Researcher: What surface of the target does the binder cover?

Modeller: A largely hydrophobic patch of strands and loops, edged with charged residues, on a DUF7823 domain-containing protein from Xenorhabdus. The structures and binding effects here are a model's predictions, not measurements.

Researcher: The target sequence is MASLGPTQEDLIACDWKILLLPAPYWMSFDLKIGLPHDRYDNIGTLSNFQNKTTIKEIVGFVCGLMTPGLGSFNLMLIVSCDEDHCQKTVELLSKEFYVTVDNRTYKLNVSDILLPLKVNGTTITVVYDNNSHGKEYSASEAINVCSILKDNIGKTKHFRFGWYDK

The starting design, a 74-residue minibinder with three helices, is MTEFEKELERLRAFIEEMIEAFKKLSKEEKIEYTSFQERFFRTFIDVAPEEEKEGYRKLADETIKKMKESIEKS

In silico complex, binder last:
């Protein structure tokens, strides 16, 4: 007779577990979000950089939409590495990826559609997306990384990136 | 066929599906989406290895042309 959905405690426990298991590979920074139409759209000025990865620099990241009307998005991340760390950096970027901004954490996957990893000298480009293959997301019901970047040009936001072993 | 050529074929197939979904959008949504896709393609081409740039550029140009034609018909 009575229907029992997930309790509030179940949802809080899920969020708590994510917060209690810090990524073994992570970085954090403040980003003063740049204007669109610069070289790497939605990149700005990084400060207060902390880094526990083989990445040398974040060259930029660009946000885009994947499939119209489904609320999906992608994030192109462009990084540099020292020559002797590039293989380890490719391995890092291929892991499960999480972005935390505005107290929200987004899980993204290496895209299997948009040519996910490109190595060009010591520059590595990866595309992540939130594609759930057939799942529908309403863009009007969710705040995502793309909307945060679009809506906060000129403002400073704190970002945390994390990578987890699969 | 090279790995790059295989990648272009997968991307073309995805773009064909995306175009069909794109055609169902309102004119305002089409304009906004096209703007996002142009910026993404531009950046992706800019960071790609030199030998791959022409292949991506041709596919991007074809895609943007189709999107703009759909906007004009809306």
């Amino acid at each position: 007779m009575a229907s029992l959905g997930p309790t509030q405690e179940d949802l809080i426990a899920c969020d708590w577990k994510i917060l209690l298991l810090p990524a073994p590979y992570w970085m954090s920074f403040d980003l003063k979000i740049g204007l669109p139409h610069d070289r790497y759209d939605n990149i700005g000025t990084l400060s207060n950089f902390q880094n526990k990865t083989t990445i040398k620099e974040i060259v930029g990241f660009v946000c885009g939409l994947m499939t119209p009307g489904l609320g999906s998005f992608n994030l192109m991340l462009i990084v540099s590495c020292d020559e002797d760390h590039c293989q380890k950096t490719v391995e890092l970027l291929s892991k499960e990826f999480y972005v935390t901004v505005d107290n929200r954490t987004y899980k993204l996957n290496v895209s299997d559609i948009l040519l996910p990893l490109k190595v060009n000298g010591t520059t590595i480009t990866v595309v992540y997306d939130n594609n759930s293959h057939g799942k529908e997301y309403s863009a009007s019901e969710a705040i995502n990384v793309c909307s945060i970047l679009k809506d906060n040009i000129g403002k400073t936001k704190h970002f945390r990136f994390g990578w987890y072993d699969k | 066929m090279t790995e790059f050529e295989k990648e272009l074929e997968r991307l073309r197939a995805f773009i064909e599906e995306m175009i069909e979904a794109f055609k169902k959008l309102s004119k305002e949504e089409k304009i906004e989406y096209t703007s996002f896709q142009e910026r993404f393609f531009r950046t992706f081409i800019d960071v790609a290895p030199e030998e791959e740039k022409e292949g991506y550029r041709k596919l991007a140009d074809e895609t943007i042309k189709k999107m703009k034609e759909s906007i004009e018909k809306s």

Each round alters the best design so far. Would changing the binder's Phe4 to Tyr and Arg10 to Tyr hurt its grip?

Modeller: Yes, binding is predicted to weaken. In the first helix, Phe4 only grazes the target's Lys118, and Arg10 its Leu115. The variant has no reliable docked position, so contacts cannot explain the loss or single out either change.

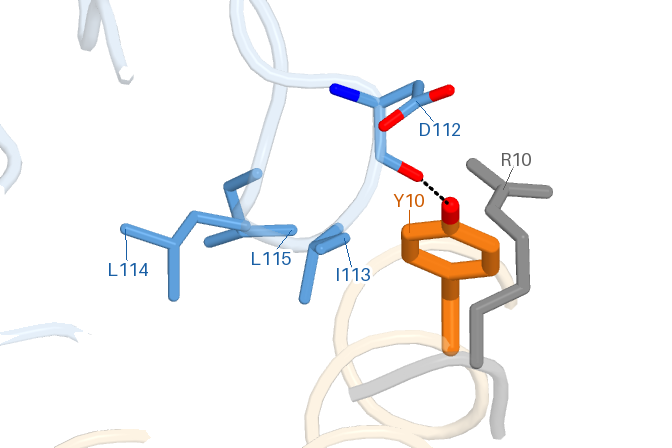
Arg10 to Tyr near the target's Leu114 and Leu115, with the old side chain gray, the new one orange and target residues blue. Each close-up shows one of several predicted models, with close polar atoms joined by dashes; a bond that most other predictions lack is treated as absent in the text.

Researcher: Is Arg42 to Met worth making?

Modeller: Not for binding, where no change is expected. From the second helix, Arg42 forms a salt bridge with the target's Asp41 and a hydrogen bond to its Asp38 backbone. Met merely brushes Asp38. Those polar links seem dispensable, perhaps because water competes for them.

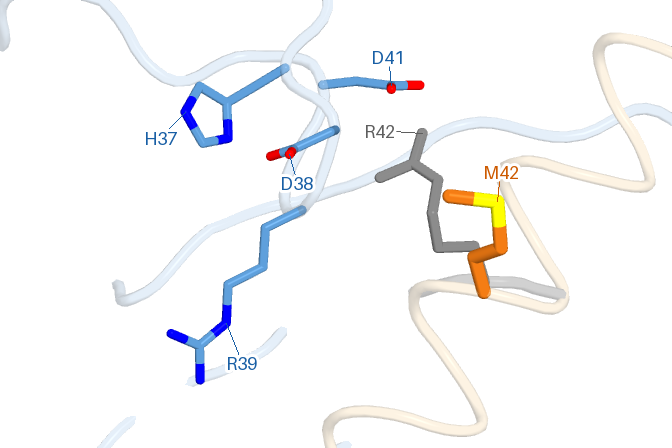
Arg42 to Met beside the target's Asp38 and Asp41.

Researcher: What is the net effect of Tyr56 to Glu?

Modeller: A predicted loss in binding. This third-helix residue trades a hydrogen bond to the target's Lys118 for a salt bridge. That lysine already has acidic partners in the binder's Glu7 and Glu52, so another may not repay the loss of the ring.

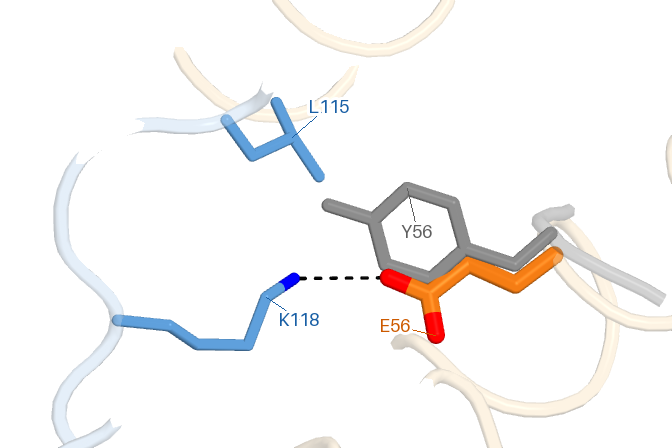
Tyr56 to Glu with the target's Leu115 and Lys118.

Researcher: Is Phe44 to Met together with Glu52 to Ala favourable?

Modeller: It is predicted to be neutral. Phe44, in the second helix, lies against the target's Met76 and Leu115, while Met keeps only Leu115. Ala52 gives up the salt bridge to the target's Lys118. A new hydrogen bond from the binder's Gln37 to the target's Leu65 backbone may compensate.

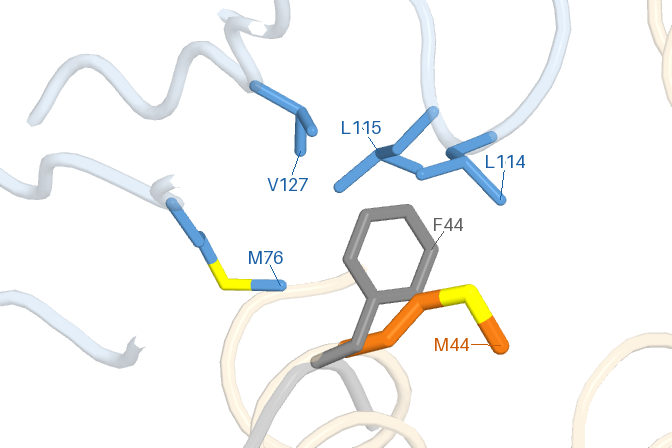
Phe44 to Met near the target's Met76 and Leu115.

Researcher: Would Phe40 to His hurt the grip?

Modeller: No, predicted binding holds steady. Phe40, in the second helix, covers the target's Asn74, Met76 and Val127. His keeps Met76, meets Val62 and Gly64, and hydrogen bonds to Asn74, which may offset its being less hydrophobic. The starting design remains the best so far.

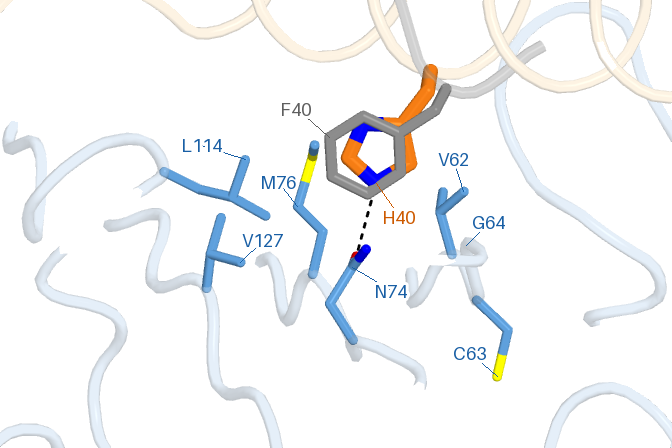
Phe40 to His among the target's Val62, Asn74 and Met76.

Researcher: Is Phe14 to Trp worthwhile?

Modeller: Probably, yes. A gain in binding is predicted, and the change carries forward. Both rings reach from the first helix to the target's Met66, Ile113 and Leu114, but the larger one may cover these greasy side chains more fully. The binder's Phe40 also picks up the target's Leu115, and its Gln37 bonds to the target's Leu65 backbone.

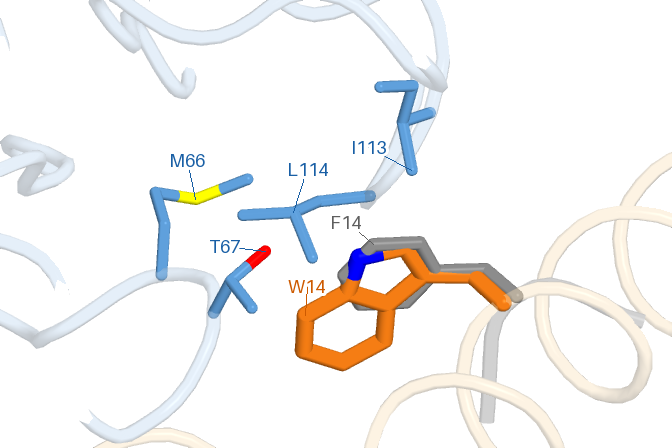
Phe14 to Trp against the target's Met66, Ile113 and Leu114.

Researcher: What do Glu17 to Lys and Ile45 to Ala do overall?

Modeller: They give a predicted net gain, and both are kept. Neither position, in the first and second helices respectively, holds a lasting contact before or after. The binder's Phe36, Phe40 and Phe44 gain the target's Lys150, Gly64 and Val127 respectively, while Phe40 loses Leu115. The helices may settle differently, but neither change can be credited alone.

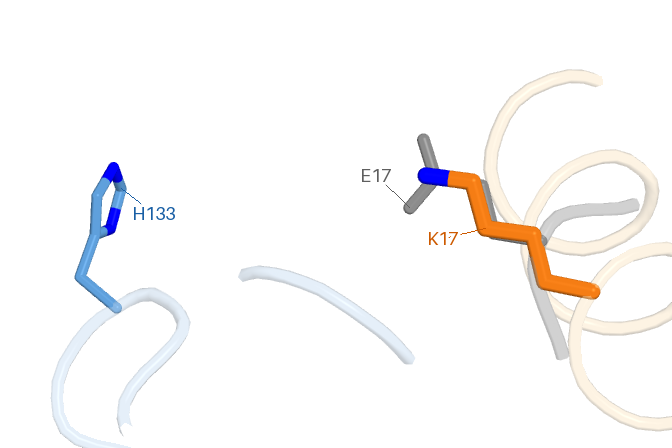
Glu17 to Lys with the target's His133.

Researcher: Is Tyr33 to His favourable?

Modeller: The prediction is neutral, so Tyr stays. From the second helix, it rests on the target's Leu65 and Pro68 and hydrogen bonds to the Met66 backbone. His touches Met66 and Pro68 and bonds to the Leu65 backbone instead. Either polar ring seems to suit this spot.

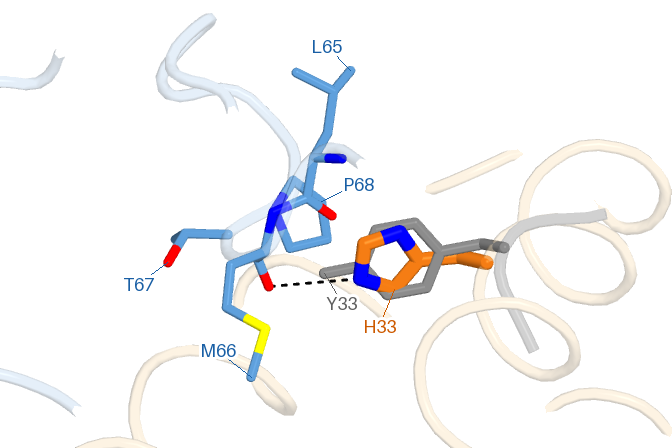
Tyr33 to His beside the target's Leu65, Met66 and Pro68.

Researcher: Would Glu7 to Leu with Trp14 to Leu hurt the grip?

Modeller: Yes, predicted binding weakens sharply. Glu7, in the first helix, touches the target's Pro116 and forms a salt bridge with its Lys118, whereas Leu7 meets Ile113 and Leu114. Leu14 keeps the target's Ile113 but swaps Leu114 for Met66. Losing the charge pair, the large ring or both could be responsible.

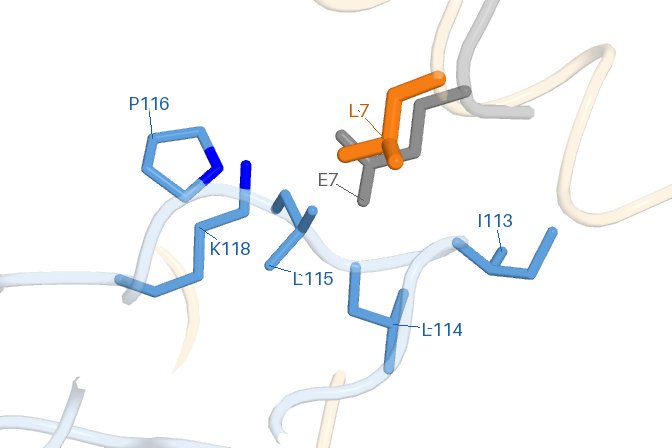
Glu7 to Leu near the target's Ile113, Leu114, Pro116 and Lys118.

Researcher: Are Leu25 to Ile and Arg39 to Tyr worth making together?

Modeller: Probably not, as binding is predicted to fall steeply. In the second helix, Arg39 touches the target's Pro36, and Tyr adds a backbone hydrogen bond there plus contacts with His37, Tyr40 and Val62. However, Ile25, in a binder loop, nearly loses the target's Pro68, and the binder's Ala21 lets go of it. Loosening that end may outweigh the additions, though neither change is isolated.

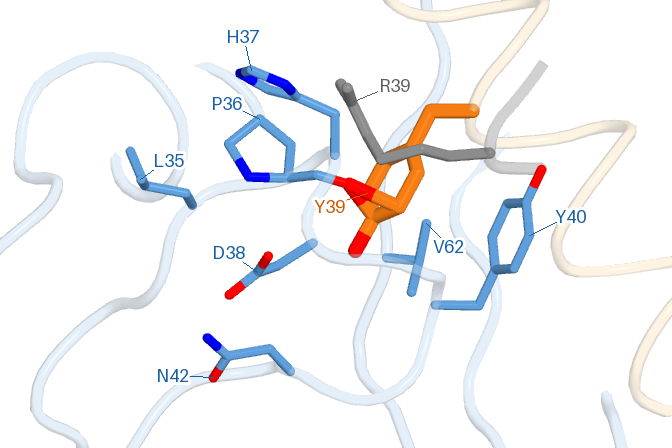
Arg39 to Tyr among the target's Pro36, His37, Tyr40 and Val62.

Researcher: What is the net effect of Leu11 to Tyr?

Modeller: A net loss in predicted binding. This first-helix position still meets the target's Leu114, but the binder's Phe40 loses the target's Gly64, and its Tyr56 loses the hydrogen bond to Lys118. The bulkier ring may nudge the binder out of place.

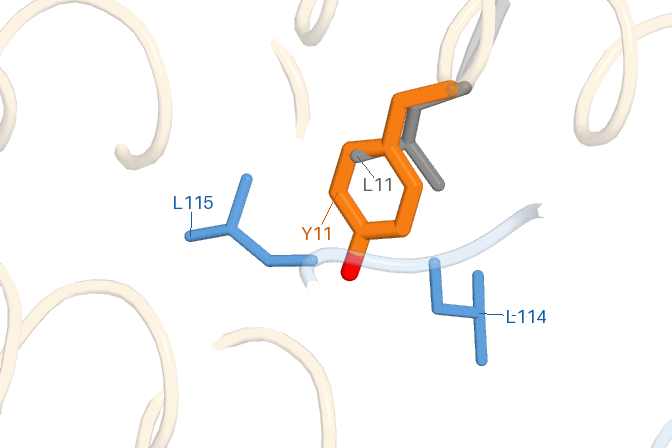
Leu11 to Tyr beside the target's Leu114 and Leu115.

Researcher: Is Ala48 to Val favourable?

Modeller: Yes, it is predicted to help, and it joins the best design so far. In the loop after the second helix, Ala48 makes a backbone hydrogen bond to the target's Asn120. Val instead leans on the target's Lys118, plausibly on its hydrocarbon stem. The binder's Gln37 gains the target's Gly64, although Thr43 and Phe44 shed some contacts.

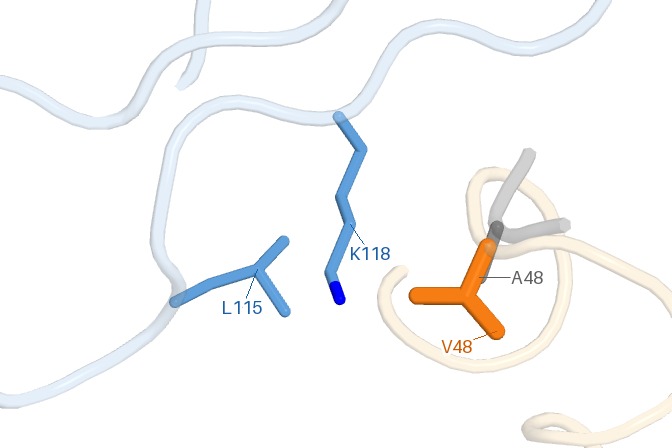
Ala48 to Val near the target's Leu115 and Lys118.

Researcher: Would Phe40 to Tyr weaken the grip?

Modeller: No, binding is expected to hold steady, and Phe stays. Tyr keeps most of the same target partners, including Val62, Met76 and Leu114, loses Val127 and hydrogen bonds to Asn74. As with His, that bond brings no evident advantage.

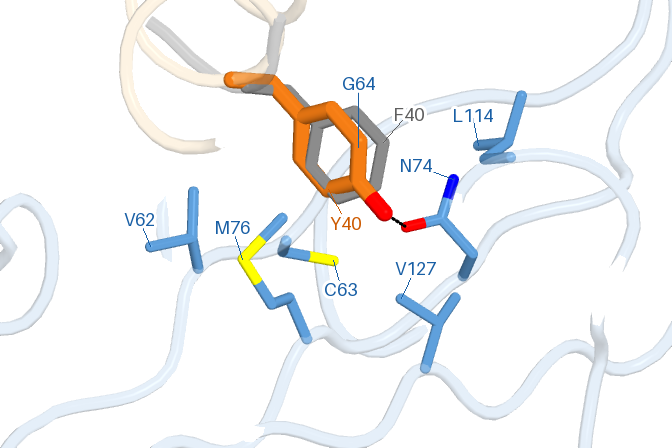
Phe40 to Tyr among the target's Asn74, Met76 and Val127.

Researcher: Is Tyr33 to His worthwhile when paired with Gln37 to Val?

Modeller: Not for binding, as no change is predicted, and neither is kept. Gln37, in the second helix, touches the target's Gly64 and Leu65 and bonds to the Leu65 backbone, while Val touches only Met66. His33 again moves its hydrogen bond from the target's Met66 to Leu65, perhaps covering for the glutamine.

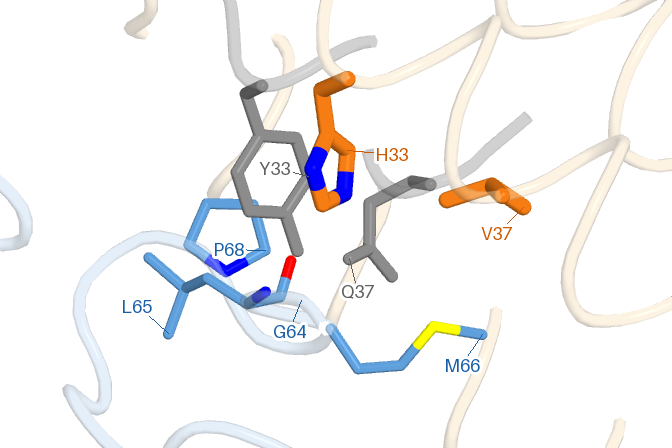
Tyr33 to His and Gln37 to Val along the target's Gly64, Leu65, Met66 and Pro68.

Researcher: How does Leu11 to Phe come out overall?

Modeller: As a predicted net loss. Phe keeps the target's Leu114 and adds Leu115, but the binder's Gln37 stops packing against the target's Gly64 and Leu65. With Tyr also faring worse, ring bulk is a likelier problem than the hydroxyl.

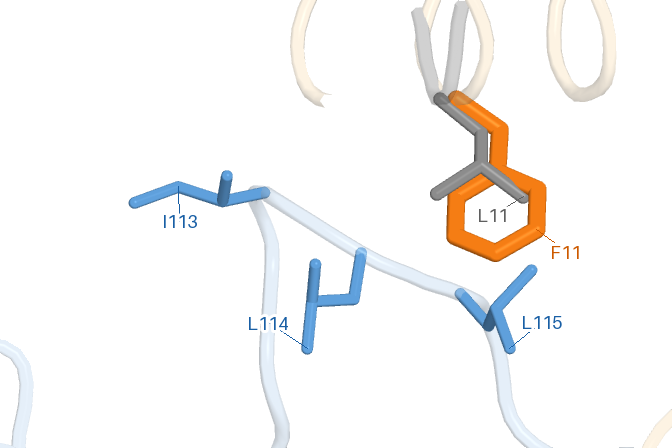
Leu11 to Phe against the target's Leu114 and Leu115.

Researcher: Is Met18 to Leu favourable?

Modeller: No, it is predicted to be unfavourable. Met18 extends from the first helix to the target's Pro68, while Leu loses that contact and only skims Met66. The shorter, branched side chain probably lacks the reach.

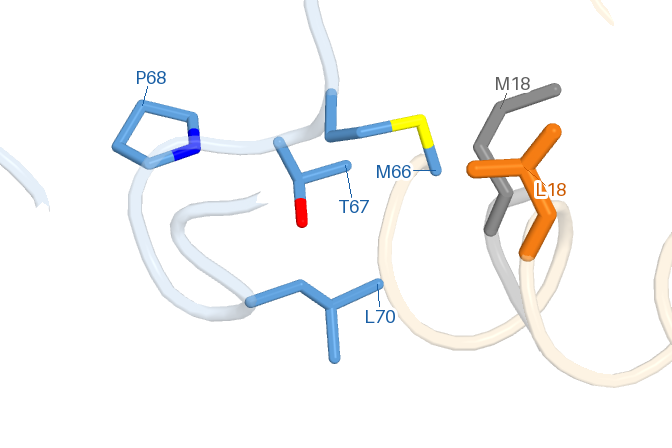
Met18 to Leu near the target's Met66 and Pro68.

Researcher: Would Thr43 to Trp with Tyr56 to Ile hurt the grip?

Modeller: Yes, a large loss is predicted. Thr43, in the second helix, nestles against the target's Tyr40 and Met76, and Tyr56 now rests on its Leu115. The variant finds no dependable placement. Trp may be too large, but removing the tyrosine could also contribute.

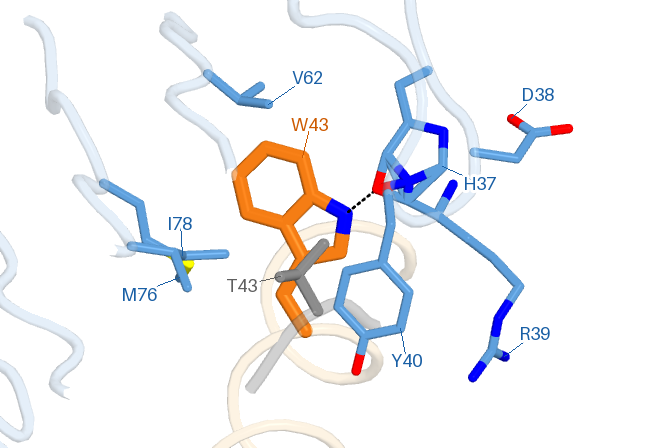
Thr43 to Trp near the target's Tyr40, Val62 and Met76.

Researcher: Is Glu7 to Leu worth making alone?

Modeller: Probably not, since predicted binding drops sharply. Glu7 touches the target's Pro116 and pairs with its Lys118, and with Leu the docking becomes uncertain. This change does large harm even with Trp14 intact, suggesting that the charge pair helps anchor the binder.

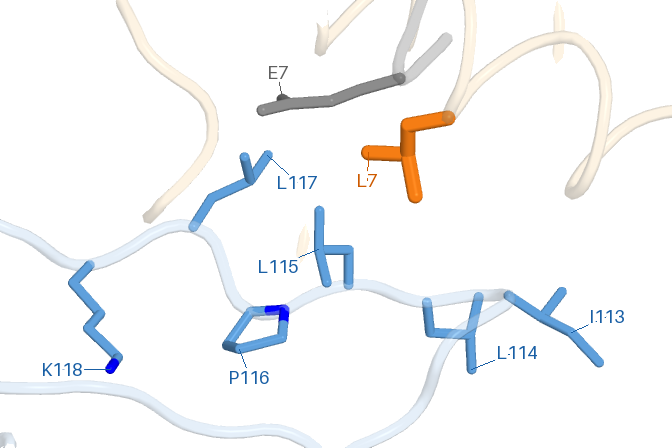
Glu7 to Leu beside the target's Pro116 and Lys118.

Researcher: What is the net effect of Glu7 to Gly with Leu11 to Val?

Modeller: A large predicted loss. Gly7 makes no lasting contact with the target, and Val11 shifts from its Leu114 to Ile113. The missing salt bridge fits the earlier losses, though glycine can also destabilise a helix and the smaller Val may contribute.

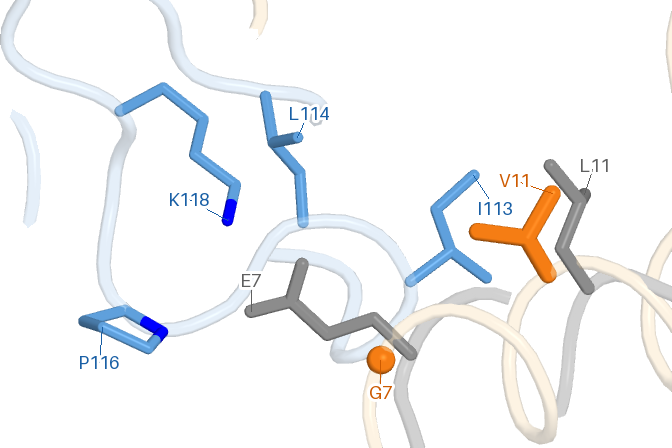
Glu7 to Gly and Leu11 to Val near the target's Ile113, Leu114 and Lys118.

Researcher: Which design is best overall?

Modeller: The one carrying Phe14 to Trp, Glu17 to Lys, Ile45 to Ala and Ala48 to Val. Its predicted binding is far better than at the start, and its interface is modelled with confidence.

Its sequence is MTEFEKELERLRAWIEKMIEAFKKLSKEEKIEYTSFQERFFRTFADVVPEEEKEGYRKLADETIKKMKESIEKS

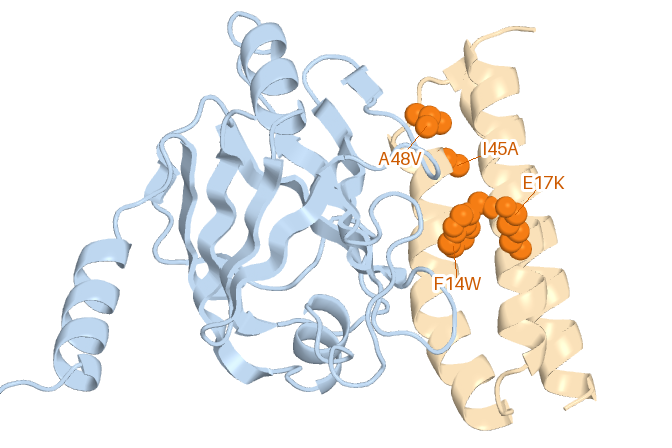
The final complex, with the target pale blue, the binder pale orange and the changed side chains as orange spheres.

Researcher: What does this target want from a binder?

Modeller: The predictions favour broad hydrophobic cover with a charged anchor, the binder's Glu7 paired with the target's Lys118. They favour Val48 against that lysine, Trp14 over the target's Met66, Ile113 and Leu114, Leu11 on its Leu114, and the long Met18 reaching its Pro68. The binder's Phe40 and Phe44 cover the target's Met76, with His or Tyr tolerated at 40. Position 33 takes Tyr or His to bond with the target's backbone.

They argue against removing Glu7, putting aromatic rings at 11, shortening Met18 or replacing Tyr56 with Glu. Bulk at 43 and looser contact with the target's Pro68 also look risky, though that evidence comes from paired changes.